Q: The target is a PARP-type domain-containing protein from Candidatus Rokubacteria bacterium: MNTQEALRRLIRRKLSDGRLPSDRIPTVWGTPSDGEKCDACDSILAKDQLLMEGTSLAGGRPVQFHVTCFQIWDEERRVLDGEAHRSSS

The starting binder is a nanobody, numbered sequentially along its chain: QVQLQESGGGLVQAGGSLRLSCAASGRTSSLKEIGWFRQAPGKEREFVATVILSSGILVYADFVKGRFTLSRDNAKNMVYLQMNSLKPEDTAVYYCGADPNNPYSLIPGEITYWGQGTQVTVSS

Predicted starting complex, target first:
């Protein structure tokens, strides 16, 4: 039912299996979309929808996202980073 | 409950540079986002560059890529926009905008606090 929760689960899976980078993206560029595919949800951005583009800090991996997908990705990668630090016992 | 004051605008020839400053005061610790927007005559206000304060992520509009640089001085509650290689199309009133609720809001209608603006005029 909750489409945003389904999207969050997909992004979490992609983070855990390496399809999305887990390191920080320090700089992001916003541009109107012309039919690009979002790397998080795999859906095509609507024309003129804002496309968030960036490159991960350590891995140099380029990504492009919906704004909402970028937000969820940033939240989820930070949670996983915090869990990794705490669960090493 | 946050006050924003811009400075540094002016008249400059094409190819020139300006540095805009935004001084934030009041309950600035509540902010999630702060940055720059601009409005040319007859146009809607548009996103230029912002920082997501929780993560330090800098977000730039594509049209200013490589020409403008956002930076901040947290100790002074200052945000700066260094504008290089200015073009006549950059002529606008530049506003500092900040939001305490949504750190990813790039739409002017979602921004809670605005400064009074500073005029940038680029002559050909």

A: All structures and binding effects here are computed rather than measured.

Q: The first trial changes the binder's Tyr104 to Ala and Leu106 to Glu. Worth it?

A: Probably not; binding is predicted to fall. In CDR3, Tyr104 rests against the target's Phe70 and Gln71 and hydrogen-bonds to its Asp74, while Leu106 meets its Leu50. The variant has no reliable placement. Losing a ring and putting charge beside a hydrophobic residue could both hurt.

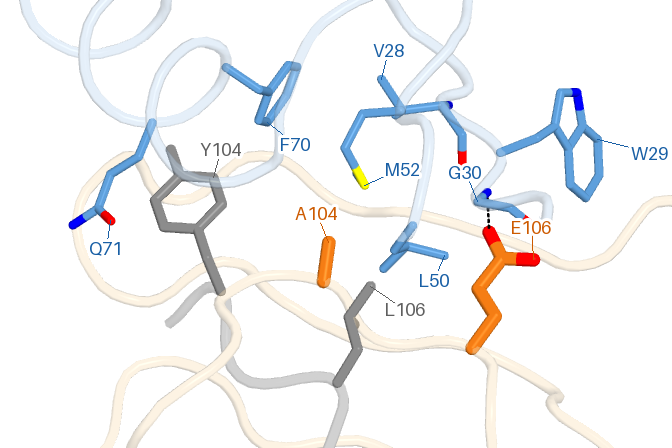
Tyr104 to Ala and Leu106 to Glu near target Leu50, Phe70 and Gln71, with old side chains gray, new ones orange and target residues blue. Each close-up shows one of several predicted models, with close polar atoms joined by dashes; the text goes by what most predictions agree on, which may be fewer bonds.

Q: What happens to affinity with Ile57 to Arg, in CDR2?

A: Predicted affinity falls. Ile57 lies against the target's Val28 and Phe70. Where arginine would sit is uncertain, but that greasy patch probably suits a charge poorly.

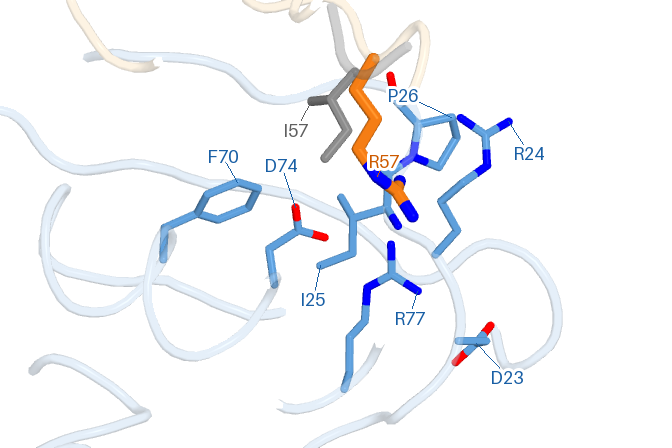
Ile57 to Arg, overlaid on the incumbent's pose near target Arg24, Phe70 and Asp74.

Q: Suppose Leu58 goes to Val and Leu106 to Ile. An upgrade?

A: No, a predicted downgrade, with no dependable pose. The binder's Leu58 makes backbone hydrogen bonds with the target's Pro26 and Val28, and Leu106 touches target Leu50. Branching nearer the backbone might disturb either site.

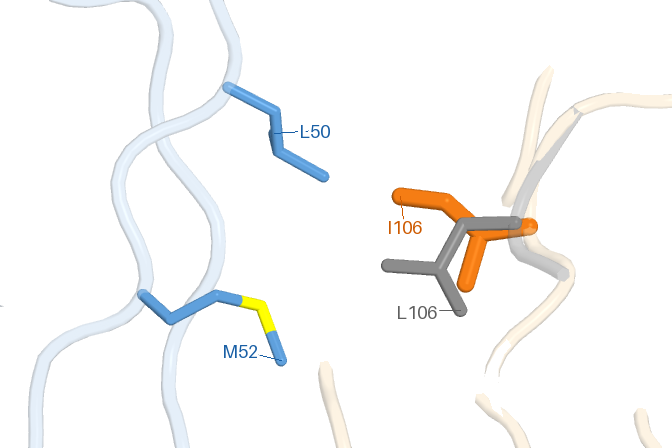
Leu106 to Ile, overlaid on the incumbent's pose beside target Leu50 and Met52.

Q: What does Ile57 to Val do to binding?

A: Nothing notable is predicted. Valine still reaches the target's Val28 and Phe70, so a smaller hydrophobic side chain seems sufficient. The binder's Tyr104 also picks up target Met52, but the starting design remains the incumbent.

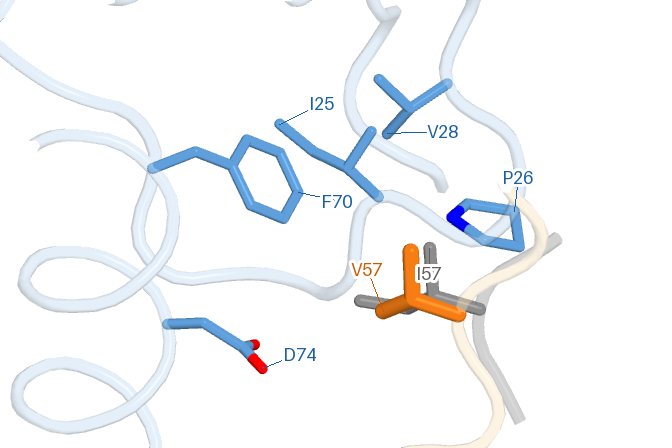
Ile57 to Val beside target Val28 and Phe70.

Q: Do Ser54 to Arg and Ser55 to Phe strengthen the binder's hold?

A: No, modelled binding gets weaker. In CDR2, Ser54 grazes the target's Arg78, and Ser55 has a backbone hydrogen bond to its Arg24. Charge repulsion or the ring's bulk could be responsible, though the variant's geometry is unresolved.

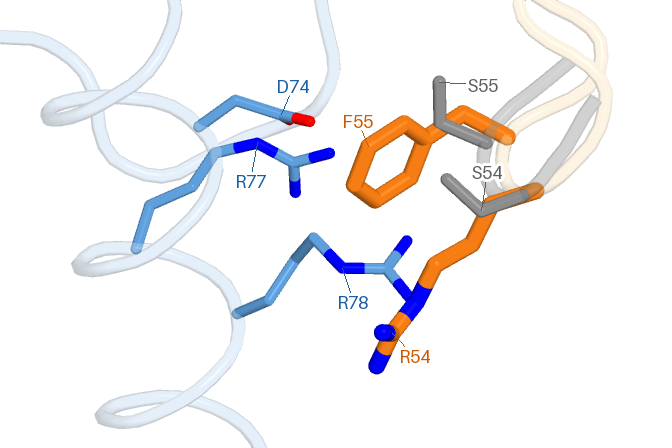
Ser54 to Arg and Ser55 to Phe, overlaid on the incumbent's pose near target Asp74, Arg77 and Arg78.

Q: Is Ser54 to Arg worth trying with Tyr104 to Phe?

A: Not for binding; no change is expected. Arg54 sits near the target's like-charged Arg78. Phe104 keeps contact with target Gln71 but loses Phe70 and, lacking a hydroxyl, the bond to Asp74. That bond looks dispensable, and Phe55 becomes the likelier culprit in the previous trial.

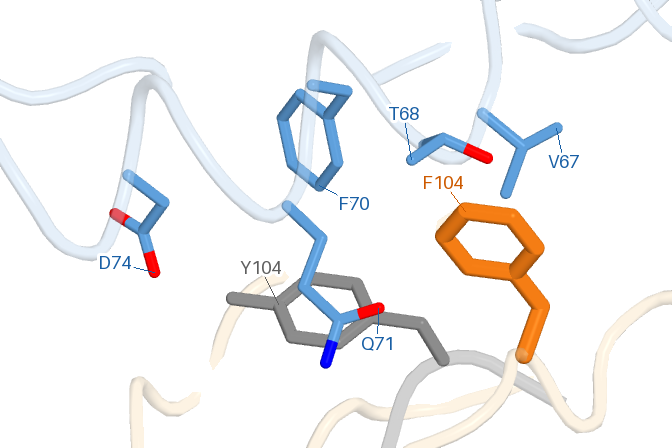
Tyr104 to Phe near target Phe70, Gln71 and Asp74.

Q: How does affinity respond to Ser55 to Gln?

A: Computed affinity holds steady. Glutamine retains the backbone bond to the target's Arg24, which needs no particular side chain, and leans on its Arg78 without evident benefit.

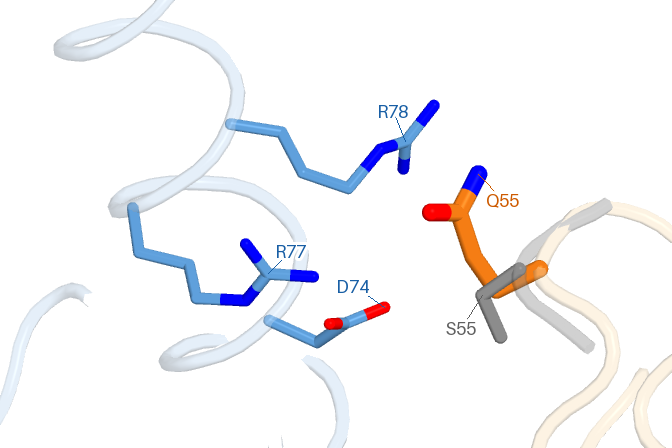
Ser55 to Gln near target Asp74, Arg77 and Arg78.

Q: Would Leu106 to Ile alone be an upgrade?

A: No, the prediction is more of a wash. Either isomer covers the target's Leu50. This suggests that the earlier pair suffers from Leu58 to Val, alone or in combination.

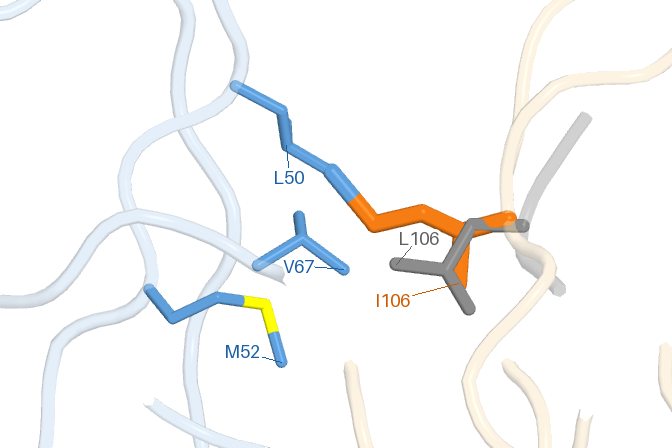
Leu106 to Ile near target Leu50, Met52 and Val67.

Q: What does Ser55 to Asp do?

A: Binding is predicted to stay level. Aspartate keeps the backbone bond and forms salt bridges with the target's Arg24 and Arg77, but also approaches its negative Asp74. Attraction and repulsion may cancel.

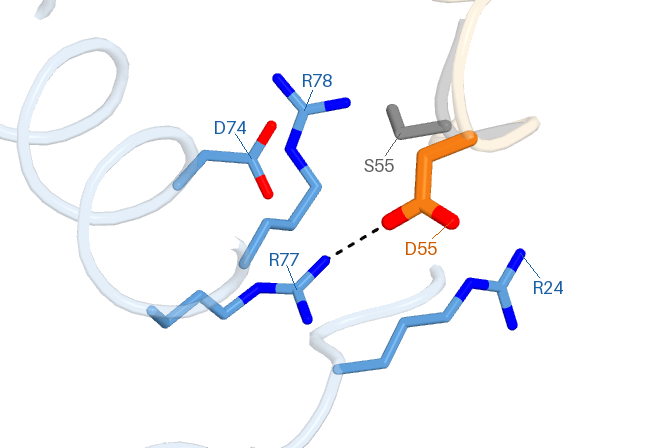
Ser55 to Asp among target Arg24, Asp74, Arg77 and Arg78.

Q: Does Glu110 to Arg, in CDR3, strengthen the hold?

A: Yes, predicted binding strengthens, and this becomes the incumbent. Neither side chain touches the target consistently, so direct contacts don't explain it. Elsewhere, the binder's Ser55 gains a hydrogen bond to target Asp74, and Tyr104 meets target Met52. The charge reversal may act indirectly.

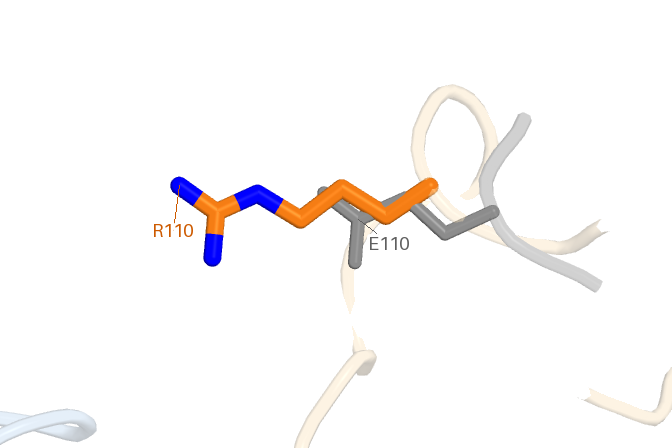
Glu110 to Arg, with no target residue close enough to draw.

Q: With Arg110 carried forward, is Tyr104 to Ile worthwhile?

A: Probably not; weaker binding is expected. Tyrosine spans the target's Met52, Phe70 and Gln71 and bonds to its Asp74, while the variant cannot be placed with confidence. Given that phenylalanine is tolerated in an earlier pair, a broad ring seems to matter more than hydrophobicity alone.

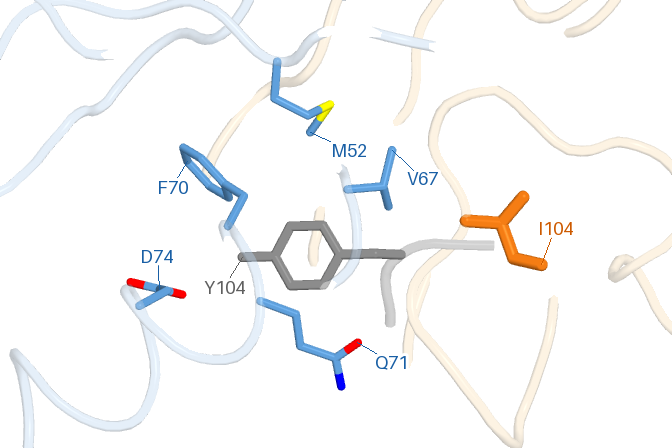
Tyr104 to Ile, overlaid on the incumbent's pose near target Met52, Phe70, Gln71 and Asp74.

Q: What happens to affinity when Ile34 goes to Met?

A: It holds steady in the prediction. This CDR1 position has no lasting target contact with either side chain, and the mutation is not kept.

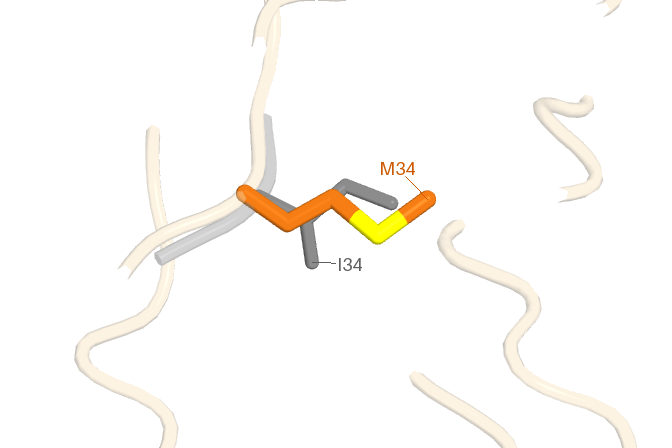
Ile34 to Met, with no target residue within drawing range.

Q: Suppose Ser55 goes to Tyr and Leu58 to Arg. Is that an upgrade?

A: No, a large predicted downgrade. In the incumbent, Ser55 bonds to the target's Asp74, and Leu58 pairs with the target backbone at Pro26 and Val28. No trustworthy pose emerges for the variant. A bulky ring or a new charge might disrupt these contacts, but their effects can't be separated.

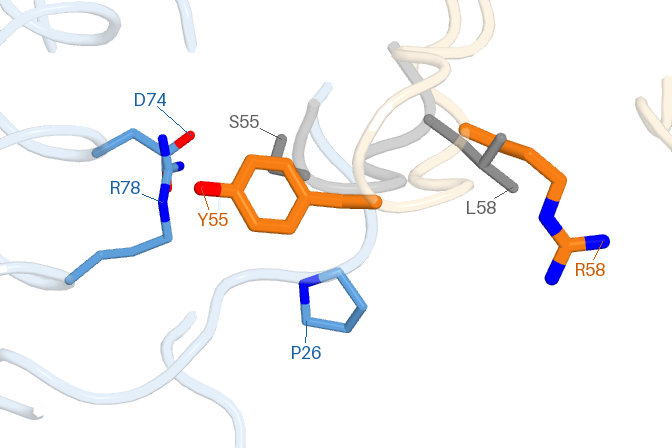
Ser55 to Tyr and Leu58 to Arg, overlaid on the incumbent's pose near target Pro26, Asp74 and Arg78.

Q: What do Glu33 to Gln and Ile107 to Val do to binding?

A: They greatly strengthen predicted binding, and both join Arg110 in the incumbent. Position 33, in CDR1, loses a negative charge but has no stable target contact either way. In CDR3, Val107 settles against the target's Pro32 and Asp48, whereas isoleucine has no steady partner.

The pose also shifts. The binder's Ile52 meets target Val67, and Ser54 and Ser55 hydrogen-bond to target Gln71. In exchange, Ser55 releases target Asp74, Ile57 leaves target Val28, and Leu58 loses its bond to target Pro26. The smaller valine may permit a better fit, but neither mutation can take the credit alone.

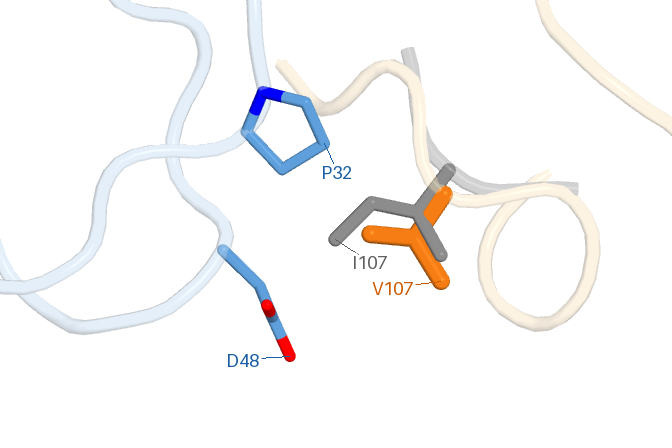
Ile107 to Val beside target Pro32 and Asp48, with the old binder overlaid on the new pose.

Q: Does Ile52 to Val, in CDR2, tighten the hold?

A: No, modelled binding gets far weaker. Valine, one carbon shorter, no longer reaches the target's Val67, and the pose moves. The binder's Ser54 and Ser55 lose target Gln71, while backbone bonds to target Arg24, Pro26 and Val28 return. Ile52 appears to anchor the newer arrangement.

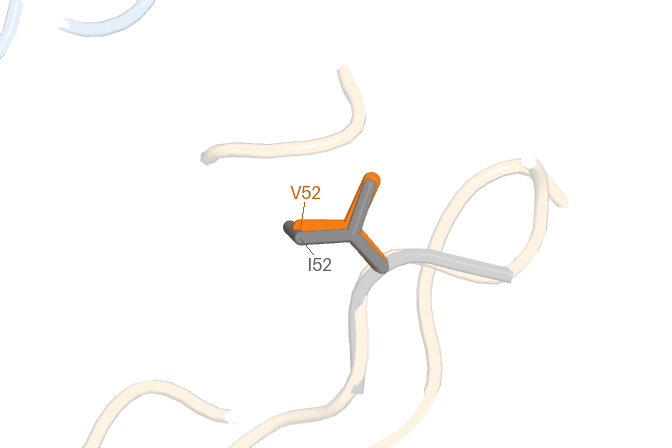
Ile52 to Val, with the old binder overlaid on the new pose and no target residue close enough to draw.

Q: How about Tyr104 to Val with Ser105 to Phe? Worth it?

A: Probably not; binding is predicted to fall sharply. Val104 keeps a backbone bond with the target's Leu50 but loses tyrosine's packing against that residue and Val67. Phe105 trades serine's hydrogen bond to the backbone of target Asp48 for contact with target Ala46 and Gln49.

Although the binder's Pro103 gains target Leu50, Ile52 loses target Val67 and Ser55 loses target Gln71. This fits a need for a ring at 104, though Phe105 may share the blame.

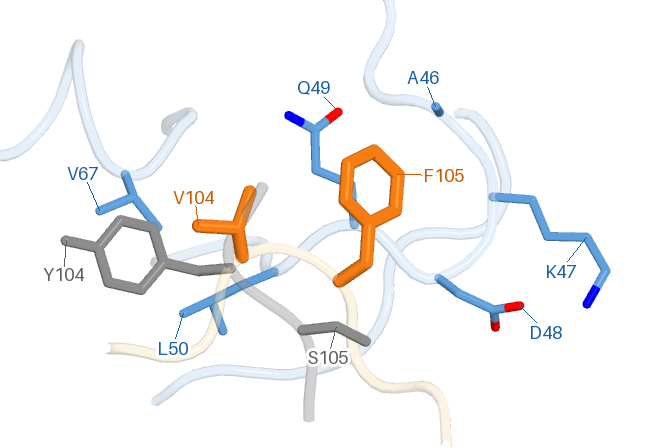
Tyr104 to Val and Ser105 to Phe near target Ala46, Asp48, Gln49, Leu50 and Val67.

Q: Which design comes out best?

A: The one carrying Glu33 to Gln, Ile107 to Val and Glu110 to Arg, with a confidently modelled interface and far better predicted binding than the start: QVQLQESGGGLVQAGGSLRLSCAASGRTSSLKQIGWFRQAPGKEREFVATVILSSGILVYADFVKGRFTLSRDNAKNMVYLQMNSLKPEDTAVYYCGADPNNPYSLVPGRITYWGQGTQVTVSS

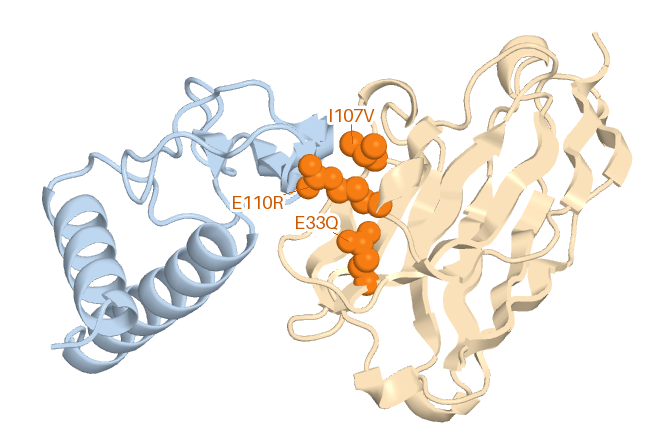
The whole final complex, with the target pale blue, the binder pale orange and side chains that differ from the start as orange spheres.

Q: What does this target want from a binder?

A: The predictions favor hydrophobic cover supported by backbone pairing. In CDR2, that means isoleucine's reach at 52 for target Val67, and nonpolar side chains at 57 and 59 for target Met52, Phe70 and Val28. Small polar residues at 54 and 55 suit target Gln71, while framework Tyr60 pairs with the target backbone at Val28 and Gly30.

In CDR3, they favor an aromatic ring at 104 against target Leu50 and Val67, and aliphatic residues at 106 and 107 for target Leu50 and Pro32. Val107's gain comes together with neutral Gln33. The target's Asp48 takes a backbone hydrogen bond from the binder's Ser105 and, in the final pose, a salt bridge from Arg110.

They disfavor shortening the binder's Ile52, putting arginine at 57 or removing the ring at 104. Aromatics at 55 or 105, glutamate at 106 and replacements for Leu58 also look risky, though that evidence comes only from paired mutations.